The target is a glutamine amidotransferase domain-containing protein from Chloroflexota.

Target sequence: MAWFMGDSFLNMVNELHKSEVGVFTSVNGEKTILDQLINDIKEFGSSVVNLREKSRKLSSLIIVSDEEFEPKEKIMAREILKESLLANIPILCINWGMYLFNSFFGGSDPVFIKDHHLHNGENSRHPVFISPGGKLSYTIGGSGWVTIPSEHKFGLSHKELSSELISTIYSEDRILHGIELPGKNWVVGVQWQAHKIDTNPKGFDNLLRYISEIPNI

Starting minibinder sequence: RRLSPAEIEREPEKRLASFEEFLSASPEFPPDAPLPDDAGVFNYRGLSADERIARFREAWARFAEDFL

A model of the two together, with the target as the first chain:
Amino acid sequence: MAWFMGDSFLNMVNELHKSEVGVFTSVNGEKTILDQLINDIKEFGSSVVNLREKSRKLSSLIIVSDEEFEPKEKIMAREILKESLLANIPILCINWGMYLFNSFFGGSDPVFIKDHHLHNGENSRHPVFISPGGKLSYTIGGSGWVTIPSEHKFGLSHKELSSELISTIYSEDRILHGIELPGKNWVVGVQWQAHKIDTNPKGFDNLLRYISEIPNI
Amino acid sequence: RRLSPAEIEREPEKRLASFEEFLSASPEFPPDAPLPDDAGVFNYRGLSADERIARFREAWARFAEDFL
């Protein structure tokens, strides 16, 4: 075959292979979270779809909010989560997204963290244990005790955890900071500022990198 | 060390089976991923699927000895 398409064809093929990361967040998250995610995900070679505005086929999904979702937002997020699970795409649920993930699988609502939410000072940092042999430890690239930026008044203990899920990251007071859906698909939830990678320890930006890069493979 | 694995992990068989299933099915994640500054004893960077499973079993055995 002597025909040659040139650079224009190669550019068209590259654009057809670009993945789209769906992001569902609260109305406040559109103001405070979405812009940074767009920039960070672009640096990892993907683009963001704001799922409050659009519905389309996604390469992967992020559900994130630093505050409780409004009731209508919970309905939307659950439908998006359902569709994404059926599509077998990677899913990352952050903070109130993790609580929604847990409840979707039959877990209980988060509880107030007694006394310990009074310890979240200006830095709101505390140690967590990243257990070996989890999707989160695999993605981060390590296991063991690490200090993370985490500020929250609510949390999940093993009591609230869905029987369909496993926990893999824990704080000293037994509050879950990482949960996972068992099986071959990458579906995880975390309780820290994973969407603010400039505040995270080295290696922790791998969560956003994974969700952005793996669909392009 | 403030928490033991037994105090945290209630269903170790479910955990182990899930991770082995994932490792067997997942693409290799890039070997040059940064490590956490404070993190731990084990990492899986740059390993094949079979090597990751073997490393996992070794890491889990040490975890159980140290914390259970």

All structures and outcomes here come from computation, and no affinity has been measured.

The first mutant combines P30G, P34F and L35M, and is expected to reduce affinity sharply. In the starting binder's long loop, P30 grazes target R209 and E213, the P34 backbone hydrogen-bonds to N206, and L35 rests on G141. The mutant cannot be placed reliably on the target. Removing two prolines may loosen the loop, although no single substitution can be blamed.

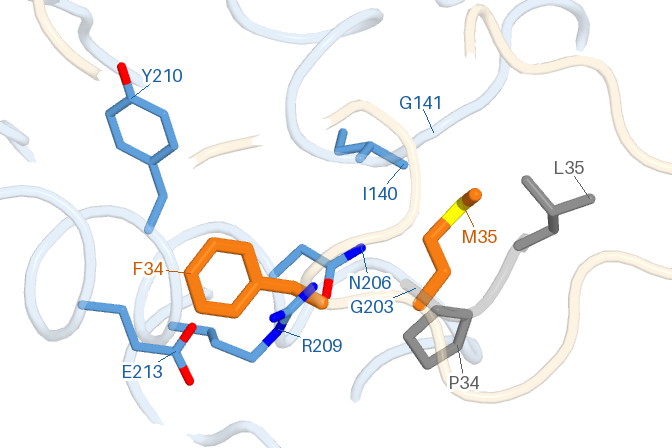
P34F and L35M are overlaid on the earlier pose near target G141 and N206, with old side chains gray, new ones orange and target residues blue. These views use one predicted model apiece and draw its polar contacts as dashes; the text counts only contacts that most of the models share.

F22K is computed to be highly unfavorable. Binder F22, in the first helix, packs against target K135, Y138, K184 and W186, whereas the lysine mutant has no dependable binding pose. Two aromatic rings and the aliphatic stems of two lysines suit a phenyl ring, and probably accommodate another positive charge poorly.

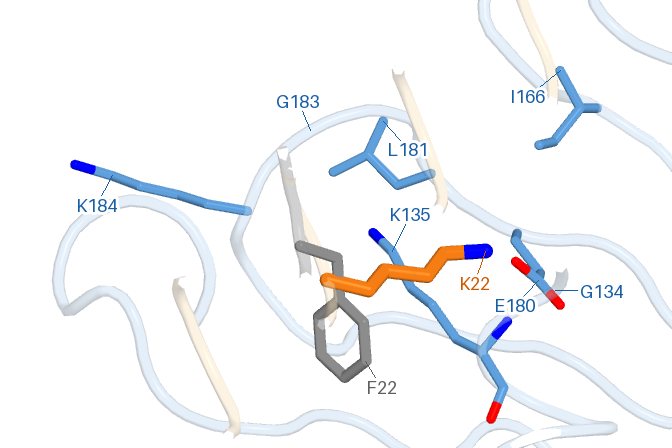
F22K is overlaid on the earlier pose near target K135, G183 and K184.

With L35Y, predicted affinity is essentially unchanged. The loop leucine lies against target G141, but the tyrosine only brushes K202, and contacts from binder F29 and P34 to target N206 and from P36 to I140 disappear. These contacts seem dispensable. The starting design remains the running best.

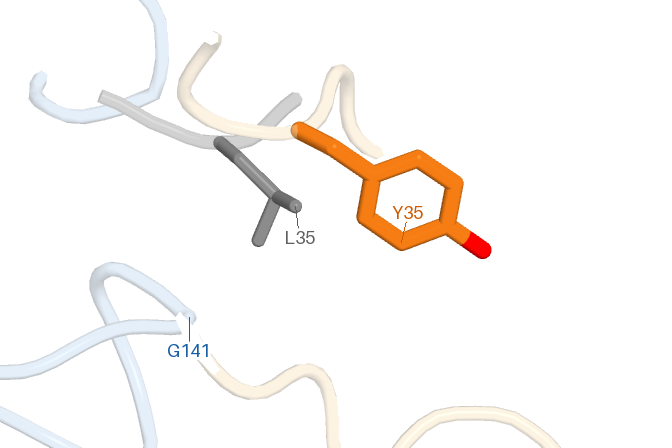
L35Y is shown with target G141.

The combination of R2A, E9V and Y44R is also computed to be neutral. Binder position 2 has no persistent contact before or after. Valine gives up the faint contact of helical E9 with target S167 and Y170, and arginine loses the packing of loop residue Y44 on Y138. The pose shifts, bringing binder F29, P30 and P31 to target T139, R209 and G141, respectively, which may offset the losses.

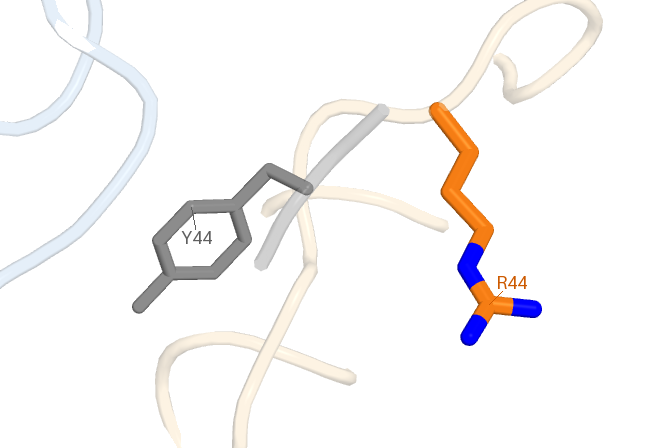
Y44R is shown with the old binder overlaid on the new pose and no target residue near enough to draw.

When P12F, E28P and F67L are introduced together, the modelled interface improves. Neither residue at position 12 touches the target steadily, and position 28 merely grazes target Y138 in both designs. In the second helix, however, L67 packs on target F129, S131 and Y170, where F67 had no lasting contact. A smaller, branched side chain may fit this largely aromatic surface more easily, but the other substitutions could contribute by changing the binder's conformation. This mutant becomes the running best, and all three substitutions are carried forward.

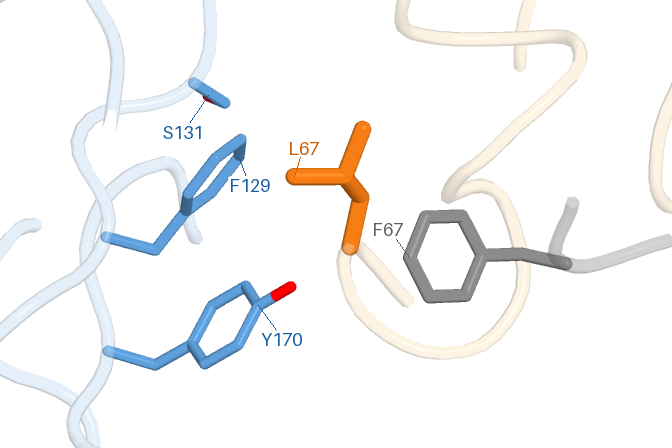
F67L is shown near target F129, S131 and Y170, with the old binder overlaid on the new pose.

F22Q is expected to reduce affinity greatly. The ring's packing on target K135, Y138, K184 and W186 gives way to an uncertain pose. Since uncharged glutamine fares as poorly as lysine, charge repulsion cannot be the whole explanation. Loss of a broad hydrophobic surface would account for both results.

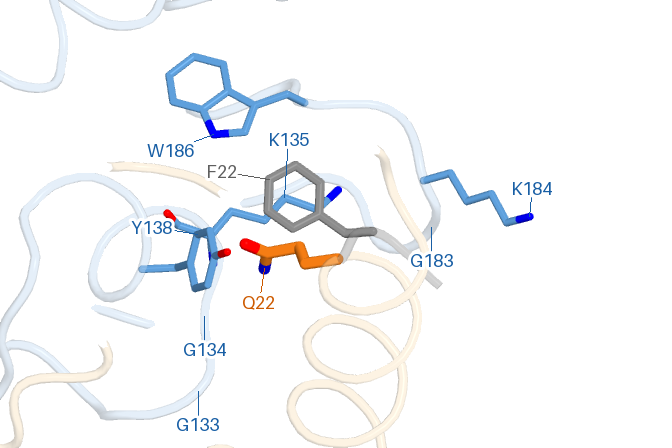
F22Q is shown among target K135, Y138, K184 and W186.

With E11D, F22I and F63L, the modelled interface deteriorates severely. Beforehand, binder E11 lightly touches target I166, F22 occupies its site beside Y138 and W186, and F63 in the second helix packs on F129. Afterward, no reliable pose is found. The result is consistent with a need for a ring at position 22, but the accompanying substitutions prevent a verdict on isoleucine alone.

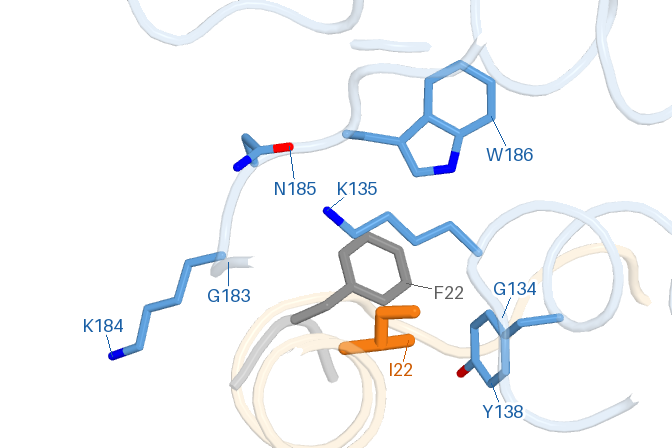
F22I is shown among target K135, Y138, K184 and W186.

V41G is expected to enhance affinity substantially. This loop valine makes only glancing contact with target S143, W145 and V146, and glycine still skims the first two. The gains lie elsewhere: binder L3 packs on target H158, and R2 on R174 despite their like charges. The local contacts do not explain so large an effect. Glycine permits backbone angles that valine resists, and may let the loop settle more comfortably. V41G is retained in the new running best.

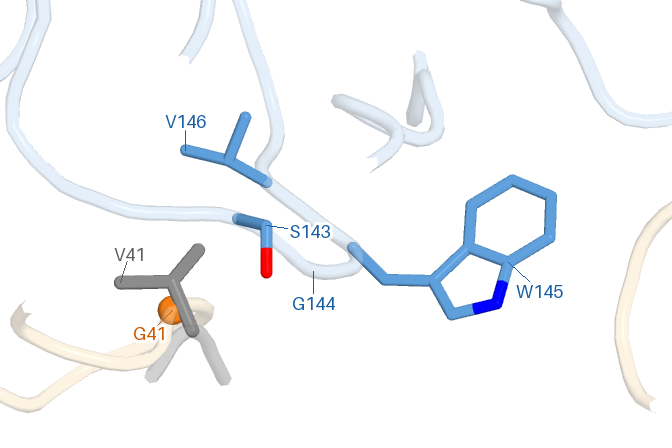
V41G is shown beside target S143, G144, W145 and V146.

The mutant carrying E11P, R15D and F56L is computed to be strongly unfavorable. In the running best, R15 of the first helix hydrogen-bonds to target S131 and Y170 and to the backbone of P132, G133 and S167, while packing on I166 and T168. Binder F56 covers P132 and G133, and E11 grazes I166. The mutant has no trustworthy pose. Aspartate lacks arginine's reach and hydrogen-bond donors, proline can disrupt a helix, and leucine offers less flat surface, so any of the three could be responsible.

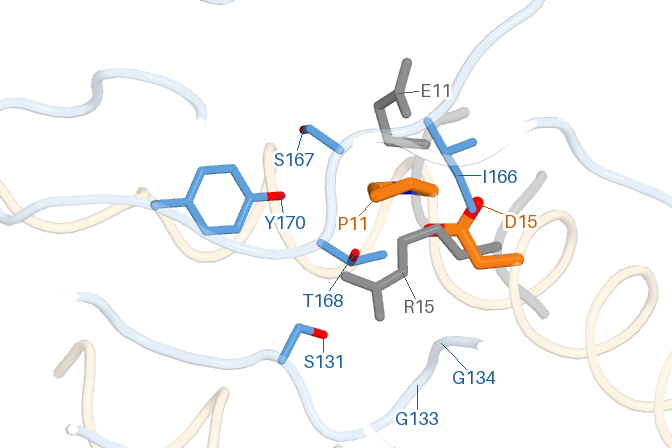
R15D and E11P are shown near target S131, G133, I166, S167 and Y170.

F29L leads to a large drop in expected affinity. Binder F29 reaches from the loop to target Y138, R209, Y210 and I214, and hydrogen-bonds to Y138 through its backbone. Leucine packs only on Y138 and T139, and the hydrogen bond is lost. New contacts from binder P36 to target I140 and G203 do not compensate. Hydrophobicity alone appears insufficient here, as the ring probably supplies the reach needed to bridge two target helices.

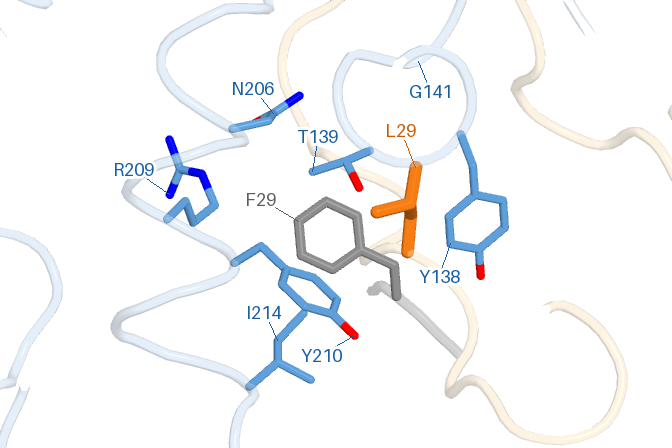
F29L is shown with target Y138, T139, R209, Y210 and I214.

A39L leaves predicted affinity about where it was. The loop alanine has no stable contact, while leucine packs on target G142, S143 and V146. Meanwhile, binder L68 loses contact with target H158. The added packing brings no net benefit, and the substitution is not kept.

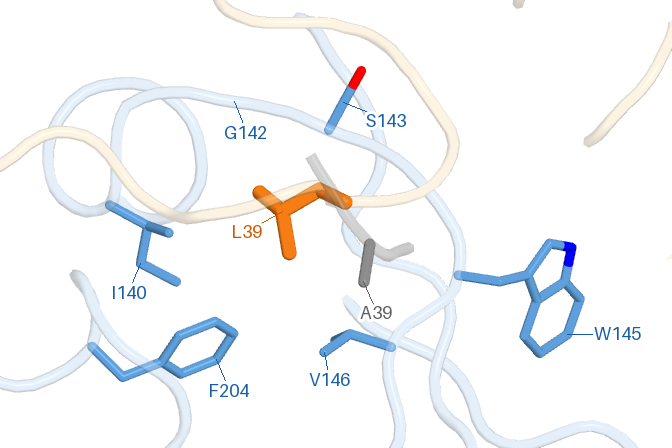
A39L is shown near target G142, S143 and V146, with the old binder overlaid on the new pose.

Combining S4T, A39L and N43S is likewise computed to be neutral. Binder position 4 stays clear of the target, and S43 brushes target G141 and G142 where asparagine brushed G141. L39 packs on G142, S143, G144 and V146 and forms a backbone hydrogen bond with W145. Binder G41 gains a backbone hydrogen bond to target S143 as Y44 loses its hold on that residue, so the loop seems to exchange contacts of similar value.

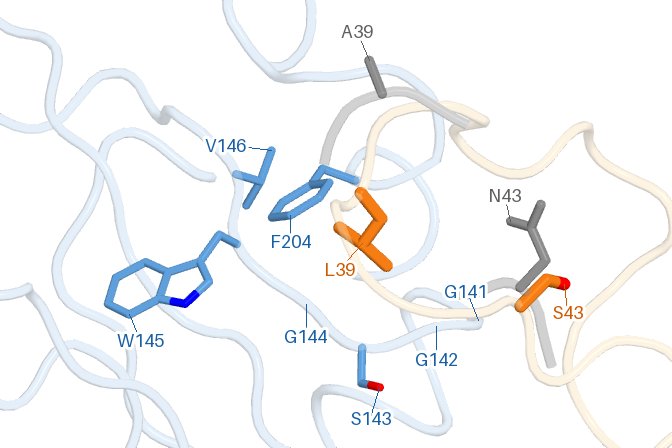
A39L and N43S are shown along target G141 to V146, with the old binder overlaid on the new pose.

With A39L, N43S and R52L, the modelled interface is neither better nor worse. L39 again lies along the target's glycine-rich loop, and S43 barely reaches it. Binder Y44 switches its hydrogen bond from target S143 to S137. In the second helix, leucine packs on target Y138 just as R52 does, suggesting that this contact depends more on nonpolar surface than on charge.

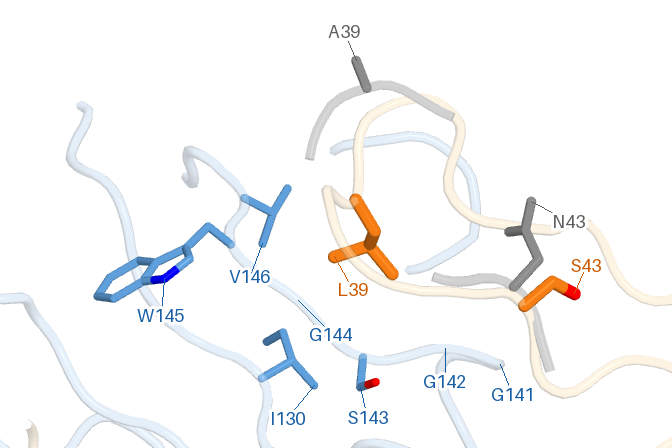
A39L and N43S are shown near target G141, G142, S143 and V146, with the old binder overlaid on the new pose.

S18W is computed to be very unfavorable. Binder S18, in the first helix, packs on target P182 and hydrogen-bonds to the backbone of G183. Tryptophan packs on I166 and P182 but loses that bond, and binder R2 and L3 lose their contacts with target R174 and H158. The bulky ring probably disturbs the helix's seating where a small hydroxyl group fits well.

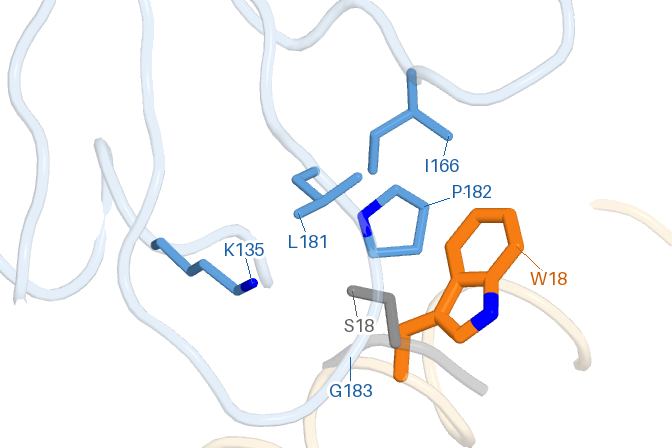
S18W is shown near target I166, P182 and G183.

E21A is expected to have little effect on affinity. The glutamate, also in the first helix, packs on target G183 and K184, while alanine keeps only G183. Binder Y44 also loses contact with target S143. Although E21 lies beside a lysine, its charge appears to contribute little.

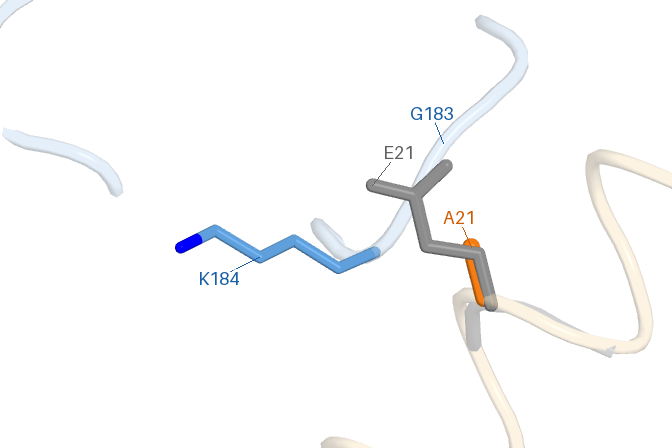
E21A is shown beside target G183 and K184.

For P31A, the computed outcome is again unchanged. Neither residue at this loop position contacts the target consistently. Binder Y44 once more releases target S143 without evident cost, which suggests that this interaction is optional. The running best stands.

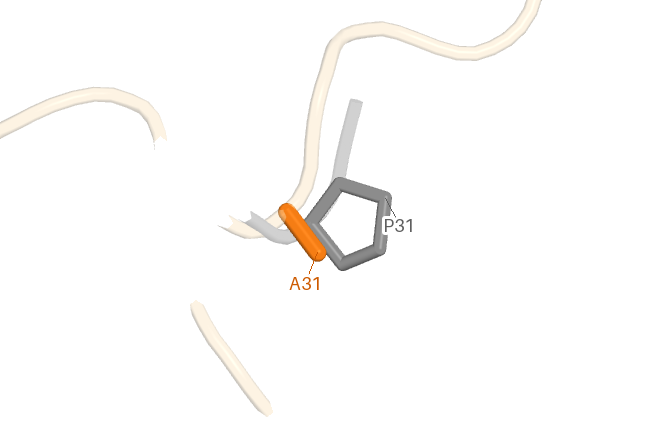
P31A is shown with no target residue near enough to draw.

The best design overall carries P12F, E28P, V41G and F67L. Its modelled interface is confidently placed and is greatly improved over the starting one.

Final minibinder sequence: RRLSPAEIEREFEKRLASFEEFLSASPPFPPDAPLPDDAGGFNYRGLSADERIARFREAWARFAEDLL

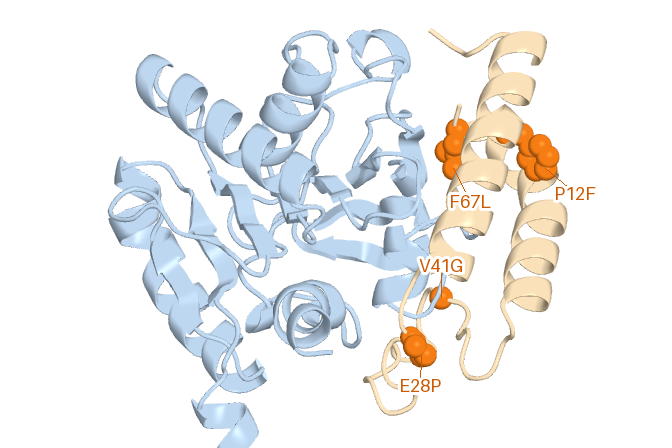
The final complex is shown with the target pale blue, the binder pale orange and side chains that differ from the start as orange spheres.

Against this target, the predictions favor phenylalanine at binder position 22, against target K135, Y138, K184 and W186, and at position 29, between Y138 and the helix bearing Y210 and I214. They favor a small hydrogen-bonding residue at 18, beside the G183 backbone, and glycine at 41. Less certain, because they were changed only in combinations, are the preferences for arginine at 15, amid its hydrogen-bond network, and for hydrophobic F56, F63 and L67 over the surface formed by target F129, P132 and Y170.

The predictions argue against lysine or glutamine at binder position 22, leucine at 29, tryptophan at 18, and the combined replacement of P30, P34 and L35. Positions 21, 31, 35 and 39 tolerate the single substitutions tried, but extra packing on the target's glycine-rich loop brings no expected gain in affinity.